Client: The target is a DUF2171 domain-containing protein from Chloroflexota: MRESNQVMEEKIMVDGRIHLPKPNPAPQEIQRGMKVMSSDGREVGFVAAVIIQKETDSVTHILLGHIPVTPDYRRIPVTLVENVDEDTVFLNIIHQAVDKLAVHQPD

My starting nanobody, numbered sequentially, is: QVQLQESGGGLVQAGGSLRLSCAASGNNVSDLVFGWYRQAPGKEREFVAGILARATADADSVKGRFTISRDNAKNTVYLQMNSLKPEDTAVYYCAARRPLSPDAYWGQGTQVTVSS

The two are predicted to dock like this:
């Protein structure tokens, strides 16, 4: 059940290098086109965009897309990102859990 | 809007190679997600290969034989087709989509005919 007390404004970014807000000092950057891997080693899709909360200018989600393109883009909270290498985002959840994430609602 | 122009089709013997090109022109073409599709007579259009930024994927039926690539400076996407088989005979279509959009722009298609 979604909380409806407050509607936060979001910005969708498709360009550039996006720095993840991590407490670990090692920087992790994501770009559109990076592969997304579940913790059980499945390729679940690709980074299609990044969601930024406007009030804090902080990254909150990755939008998961596919090749070939499908209409549904899943919202992956950045807290589910375990680590990032040059071309890959690694999640800390299994692929079945990815299928339960919310689908992005276009404005 | 976006206009797509395919080229590079033709008649080739089995085992041969062709390179298809898809040139994109119009507004904001650098962010487009591209794909190649094909349609043989009496069959449904099927996905062949796609490219999103540096990421690519291809259909199992062409894996290892076809390679999609992109020249960002020219806004042109290529499909290198090697080890061609008669079953690859089809009209090949280029398609492009805006990020997060289900709507596609389509080219007019280019015929590839592979003789045995």
């Amino acid at each position: 059940m979604r909380e409806s007390n407050q509607v936060m404004e979001e910005k969708i970014m498709v360009d550039g290098r996006i720095h993840l807000p991590k407490p670990n000092p090692a920087p992790q950057e994501i770009q559109r086109g990076m592969k997304v891997m579940s913790s059980d080693g499945r390729e679940v899709g690709f980074v299609a965009a990044v969601i930024i909360q406007k009030e804090t200018d902080s990254v909150t989600h990755i939008l998961l897309g596919h090749i070939p393109v499908t209409p549904d883009y899943r919202r992956i909270p950045v807290t589910l990102v375990e680590n990032v290498d040059e071309d890959t985002v690694f999640l800390n959840i299994i692929h079945q859990a990815v299928d339960k994430l919310a689908v992005h609602q276009p404005d | 809007q976006v206009q797509l122009q395919e080229s590079g089709g033709g008649l080739v013997q089995a085992g041969g190679s062709l390179r298809l090109s898809c040139a994109a022109s119009g507004n904001n073409v650098s962010d487009l997600v591209f794909g190649w599709y094909r349609q043989a007579p009496g069959k449904e259009r099927e996905f062949v290969a796609g490219i999103l930024a540096r990421a690519t994927a291809d259909a199992d039926s062409v894996k290892g034989r076809f390679t999609i690539s992109r020249d960002n400076a020219k806004n042109t996407v290529y499909l290198q087709m090697n080890s061609l088989k008669p079953e690859d005979t089809a009209v090949y279509y280029c398609a492009a989509r805006r990020p997060l959009s289900p709507d596609a722009y389509w080219g007019q298609g280019t015929q590839v005919t592979v003789s045995s």

Consultant: All structures and binding outcomes here are computed, not measured.

Client: In CDR2, Ile51 grazes target Ile67 and Ala57 rests against it. Does I51D with A57G make the binder stick better?

Consultant: No, predicted binding is far worse, with no reliable pose. Aspartate may disrupt the nanobody's fold, while glycine gives up a hydrophobic contact. The starting design remains the running best.

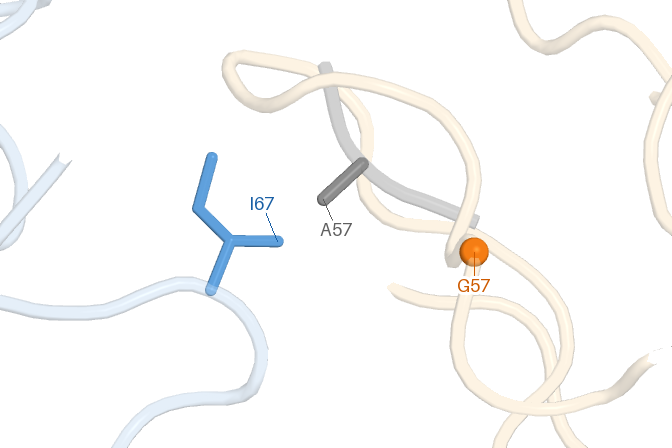
A57G overlaid on the earlier pose beside target Ile67, with old side chains gray, new ones orange and target residues blue. Dashes in these pictures mark polar contacts in a single prediction; the text goes by what most predictions agree on, which may be fewer bonds.

Client: Gly50 brushes target Ile67, and Ala53 brushes target Arg32 and Gly33. Does G50R with A53K sacrifice binding strength?

Consultant: Yes, predicted strength falls sharply, and placement becomes uncertain. Long, positive side chains probably fit poorly here, especially beside target Arg32.

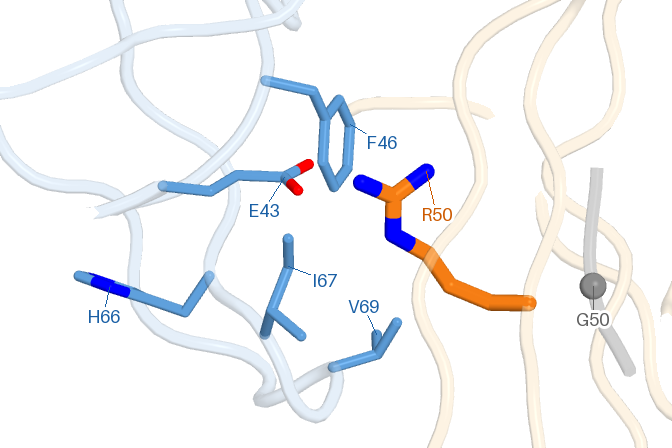
G50R near target Phe46, Ile67 and Val69.

Client: Leu52 lies against target Arg32 and Ile67. Does the I51L, L52Y variant show enhanced affinity over the running best?

Consultant: No, predicted affinity is diminished. Leu51 still skims target Ile67, and Tyr52 meets target Gly33 and Phe46 and hydrogen-bonds to Arg32. Binder Asp31 loses its backbone hydrogen bond to that arginine, but the contacts don't clearly explain the decline.

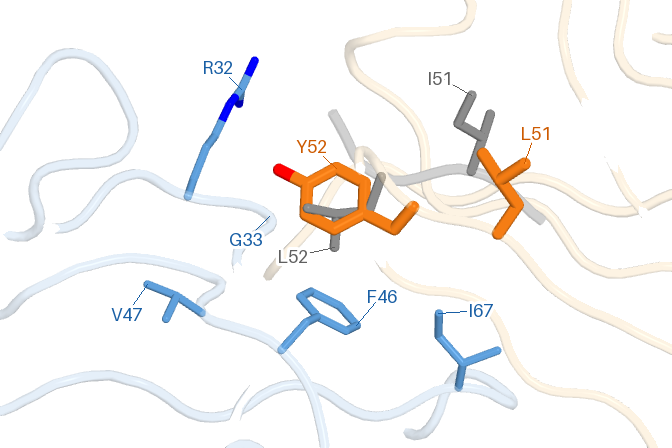
L52Y and I51L near target Arg32, Phe46 and Ile67.

Client: Ser101 in CDR3 lightly touches target Val69 and Tyr73. Describe how the L52Q, S101W variant binds compared with the running best.

Consultant: It is predicted to bind far more weakly, without a dependable pose. Glutamine may spoil leucine's hydrophobic contact, or tryptophan may be too large.

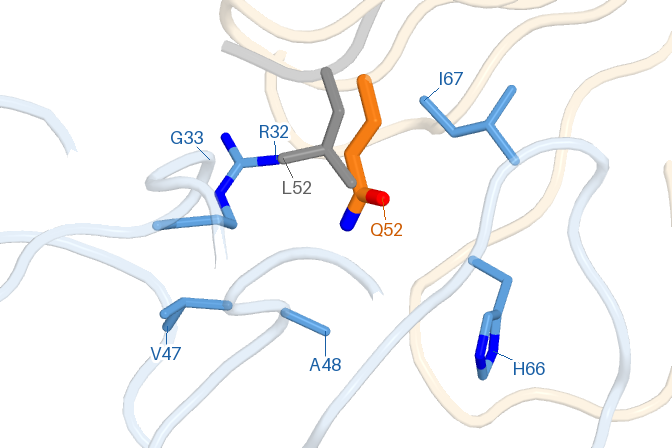
L52Q near target Arg32, Gly33 and Ile67.

Client: Ala53 sits near target Gly33, while Ala104 in CDR3 has no lasting contact. Does A53L with A104R improve binding?

Consultant: No, computed binding is much worse, and no clear arrangement emerges. Leucine may crowd the target's backbone, though the arginine could also contribute.

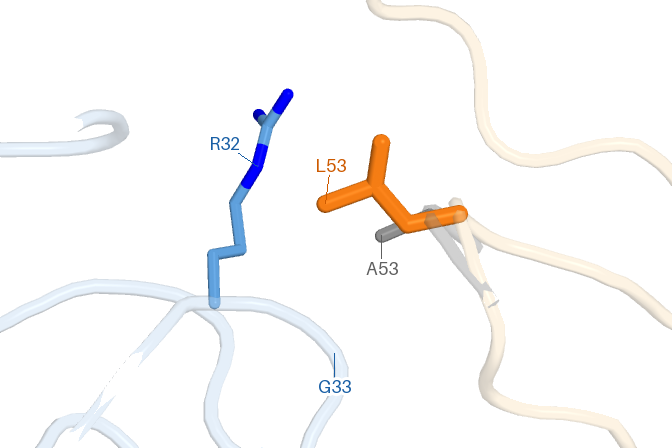
A53L beside target Arg32 and Gly33.

Client: Asp31 in CDR1 makes a salt bridge and backbone hydrogen bond with target Arg32, near the like-charged Asp15. Thr56 grazes target Phe46 and Ile67. Does D31G with T56L cost strength?

Consultant: Yes, a great deal in the prediction, leaving the pose unresolved. Losing the salt bridge plausibly outweighs any relief from repulsion.

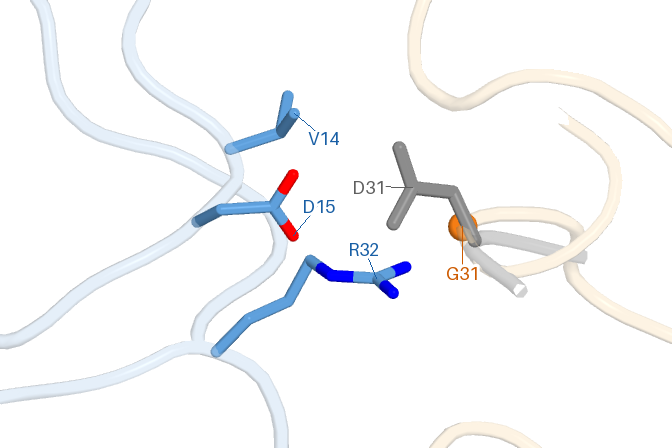
D31G near target Asp15 and Arg32.

Client: Val33 contacts target Val69, and Leu100 nestles against target Ile12, Leu63 and Tyr73. Is affinity enhanced by V33T, L52F and L100I together?

Consultant: No, expected affinity drops. Phe52 adds target Phe46 and Ala48, and Ile100 adds target Ala49, but Thr33 only skims Val69. Loosening that hydrophobic contact may cancel the gains.

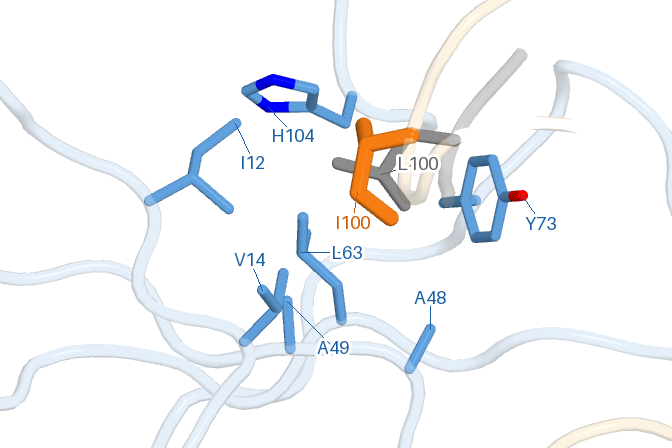
L100I among target Ile12, Ala49, Leu63 and Tyr73.

Client: Ala55 sits against target Gly33 and Phe46. How does the L52Q, A55R variant compare with the running best?

Consultant: Modelled binding is much weaker, with no trustworthy pose. Both mutations put polar groups where hydrophobic side chains meet the target, which probably hurts.

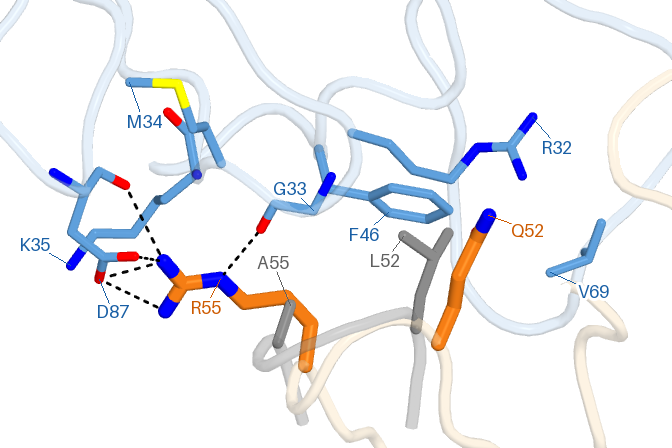
A55R and L52Q near target Arg32, Gly33 and Phe46.

Client: Arg54 forms a salt bridge with target Asp87. Does R54Y, paired with L100I in the hydrophobic patch, help the binder stick?

Consultant: No, predicted binding is far worse, and its geometry is unclear. Tyrosine cannot replace the charge pairing, although isoleucine's different branching may also matter.

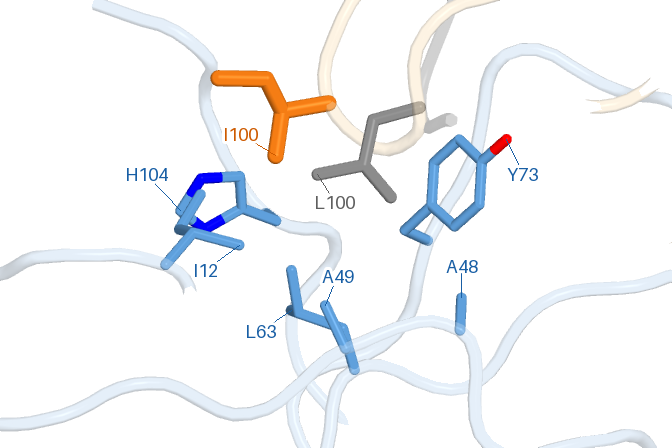
L100I near target Ile12, Leu63 and Tyr73.

Client: Ser30 just reaches target Arg32, which Leu52 also contacts. Does S30Q with L52T sacrifice strength?

Consultant: Yes, predicted strength falls steeply, without a settled pose. Threonine may be too short and polar to replace leucine.

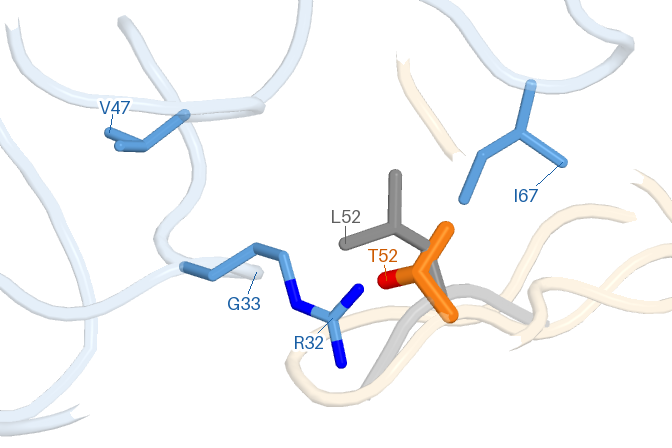
L52T overlaid on the earlier pose, near target Arg32 and Ile67.

Client: In CDR3, Arg97 leans on target Val69 and Pro99 on target Val14. Does the S30D, R97F, P99V variant show enhanced affinity?

Consultant: Yes, predicted affinity is enhanced, making this the running best. Asp30 only grazes target Arg32, Phe97 keeps target Val69, and Val99 moves onto target Phe46 and Ala48. Binder Val33 gains target Phe46 and Ile67, while binder Asp31 loosens from Arg32. Broader hydrophobic packing probably helps, though no single mutation can be credited.

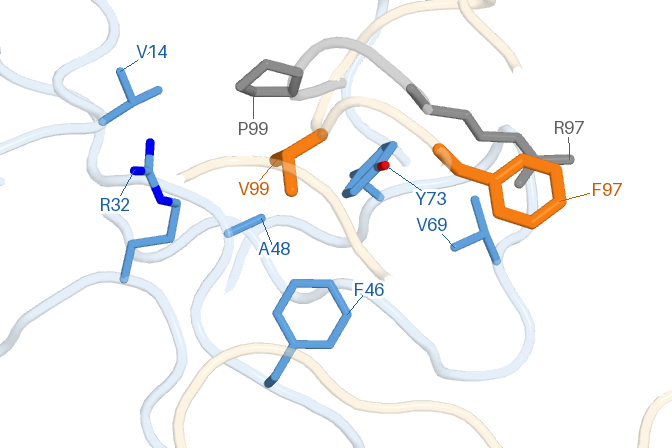
P99V and R97F near target Phe46, Ala48 and Val69.

Client: Gly50 still skims target Ile67, and Arg98 brushes target Tyr73. Describe how adding G50F and R98Y changes binding.

Consultant: It is predicted to be far weaker, with no convincing placement. A ring at position 50 may obstruct the neighboring hydrophobic contacts.

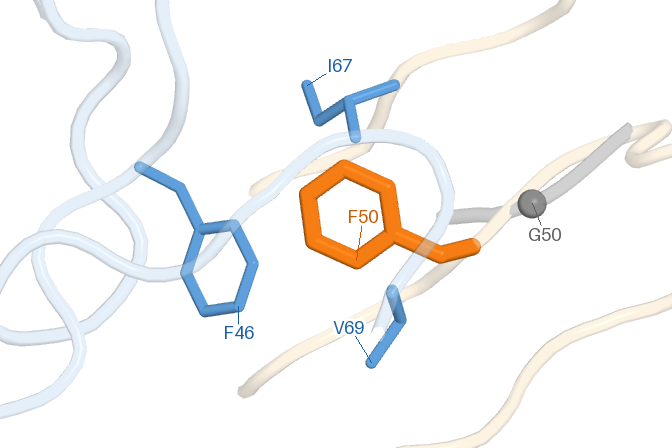
G50F near target Phe46, Ile67 and Val69.

Client: Asp31 now only grazes target Arg32. Leu52 meets target Gly33 and Phe46, as does Ala55, through a backbone hydrogen bond to Gly33. Do D31T, L52E and A55I improve binding?

Consultant: No, computed binding is much worse, and the pose is indeterminate. Burying glutamate against a phenylalanine is probably costly, and isoleucine may disturb the backbone pairing.

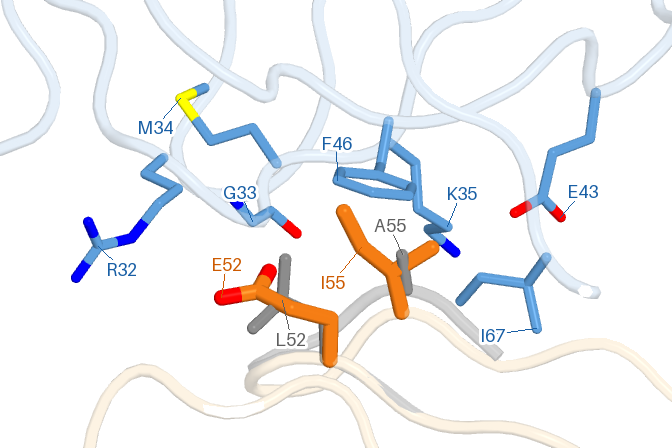
L52E and A55I overlaid on the earlier pose, near target Gly33 and Phe46.

Client: Ala53 now rests on target Gly33. Leu100 contacts target Leu63 and Tyr73, with a backbone hydrogen bond to the latter. Do D31R, A53T and L100N sacrifice strength?

Consultant: Yes, the predicted loss is large, with no reliable pose. Arg31 could repel target Arg32, and threonine could crowd target Gly33. Asparagine's share is unclear.

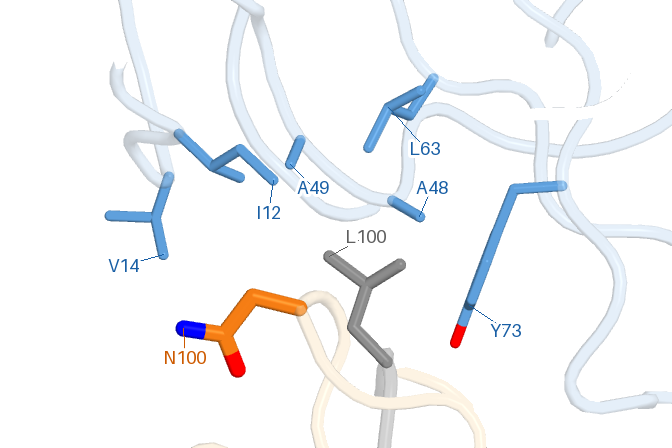
L100N near target Ile12, Leu63 and Tyr73.

Client: Val33 touches target Phe46, Ile67 and Val69. Does the V33I, G50F, A53L variant have enhanced affinity over the running best?

Consultant: No, predicted affinity is greatly diminished, and the binder shifts. Phe50 takes over all three contacts, Ile33 keeps only Phe46, and Leu53 meets target Arg32. Binder Ala55 loses its backbone bond to target Gly33, suggesting that the added bulk displaces CDR2.

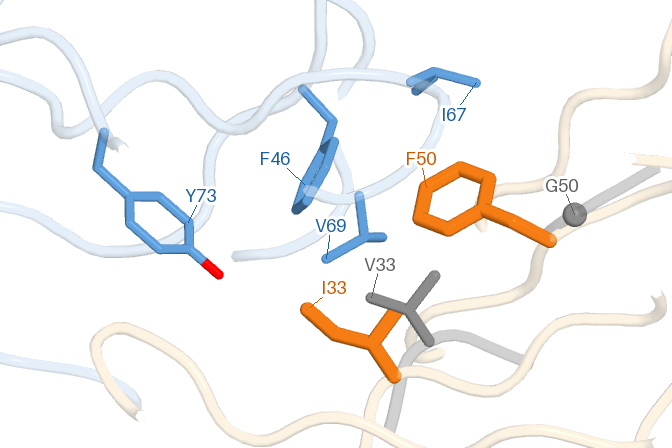
V33I and G50F near target Phe46, Ile67 and Val69.

Client: With Gly50 beside target Ile67 and Leu100 against target Leu63 and Tyr73, how does the G50K, L100Y variant compare?

Consultant: It is expected to bind far more weakly, without a clear pose. Every design that replaces Gly50 fares badly, suggesting little room there, though tyrosine may contribute.

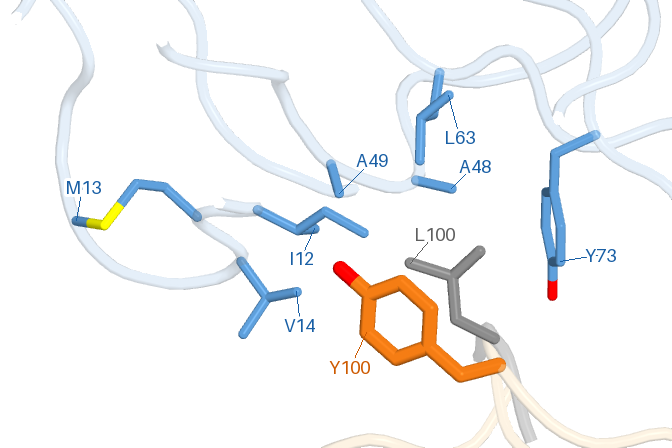
L100Y near target Ile12, Leu63 and Tyr73.

Client: Thr56 brushes target Glu43 and Ile67. Does T56R, with L100D replacing that same leucine, make the binder stick better?

Consultant: No, predicted binding stays roughly where it was, and the running best stands. Arg56 skims target Ile67, and Asp100 contacts target Ile12 instead. Binder Val33 loses target Phe46 and Ile67, while binder Asp31 regains its backbone bond to target Arg32, perhaps compensating. Leucine at 100 seems dispensable in this combination.

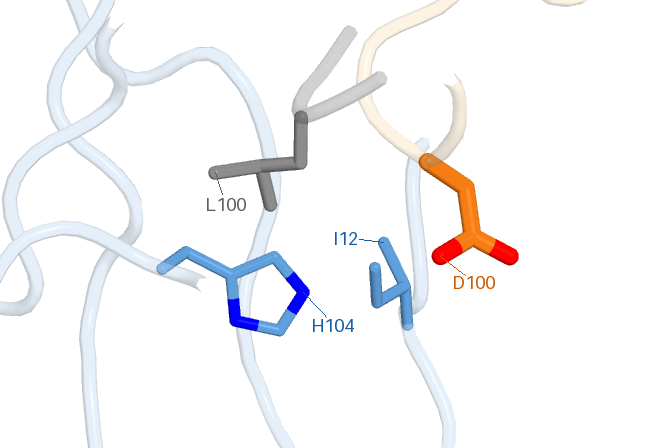
L100D near target Ile12 and His104, with the old binder overlaid on the new pose.

Client: Leu52 contacts target Gly33 and Phe46, and Ala57 contacts target Ile67. Does L52F with A57E sacrifice strength?

Consultant: No, predicted strength improves, and this becomes the running best. Phe52 adds target Arg32, while Glu57 keeps Ile67. Binder Asp31 recovers its salt bridge, and binder Arg54 takes over the backbone bond to target Gly33. The ring may bridge Arg32 and Phe46 well, but its earlier appearance in a weaker design suggests that context matters.

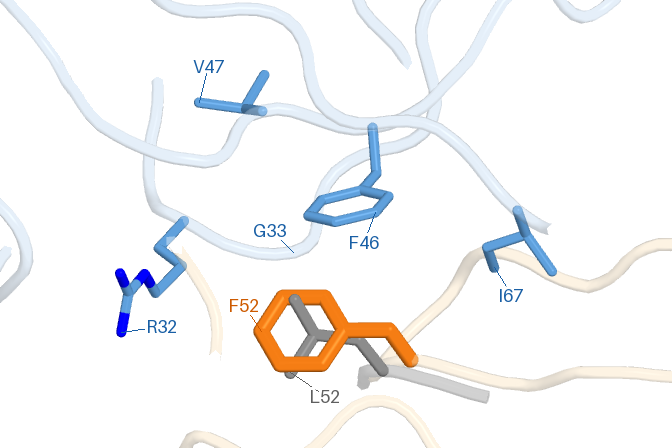
L52F near target Arg32, Gly33 and Phe46.

Client: Glu57 lies against target Ile67, and Phe97 against target Val69. Does the E57A, F97V variant show enhanced affinity?

Consultant: Yes, enhanced in the prediction, so both mutations are kept. Each residue retains its partner, so the contacts don't explain the gain. Small nonpolar side chains may simply fit more comfortably.

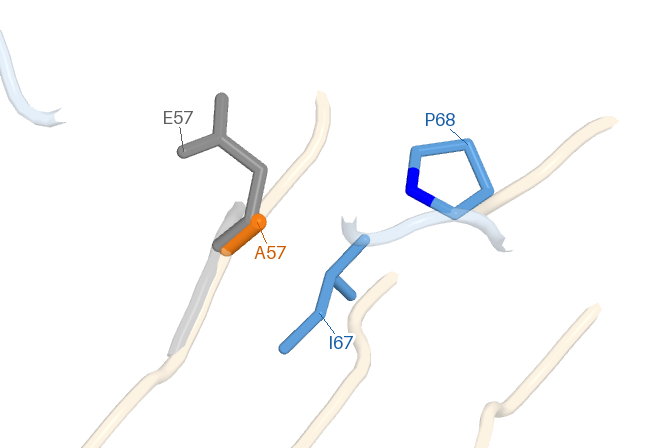
E57A beside target Ile67 and Pro68.

Client: Which design is best overall, and what does this target want?

Consultant: That one, carrying S30D, L52F, R97V and P99V. It has a confidently modelled interface and is predicted to bind far better than the start: QVQLQESGGGLVQAGGSLRLSCAASGNNVDDLVFGWYRQAPGKEREFVAGIFARATADADSVKGRFTISRDNAKNTVYLQMNSLKPEDTAVYYCAAVRVLSPDAYWGQGTQVTVSS

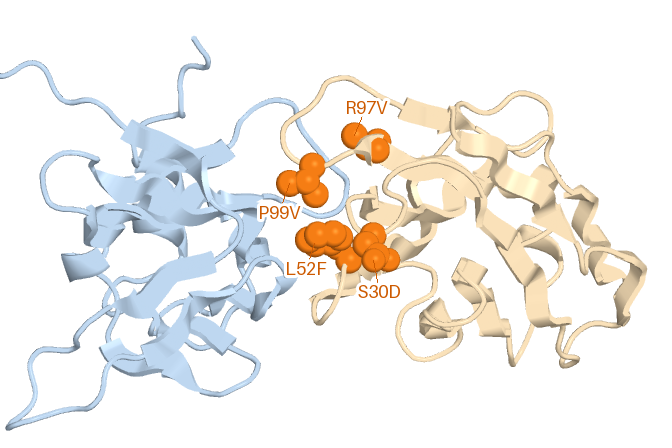
The final complex, with the target pale blue, the binder pale orange and side chains that differ from the start as orange spheres.

Consultant: The predictions favor hydrophobic coverage of target Phe46, Ala48, Ile67, Pro68 and Val69, using binder valines at 33, 97 and 99, framework Phe47, Phe52 and Ala57. Binder Leu100 extends this to target Leu63 and Tyr73, although one design tolerates aspartate there.

They also favor two flanking salt bridges, binder Asp31 to target Arg32 and binder Arg54 to target Asp87, with CDR2 close enough to hydrogen-bond to the backbone of target Gly33.

They disfavor anything larger than binder Gly50, Ala53 and Ala55, polar replacements at 52, and removing either salt bridge's charge. Because every design combines mutations, these preferences remain inferences.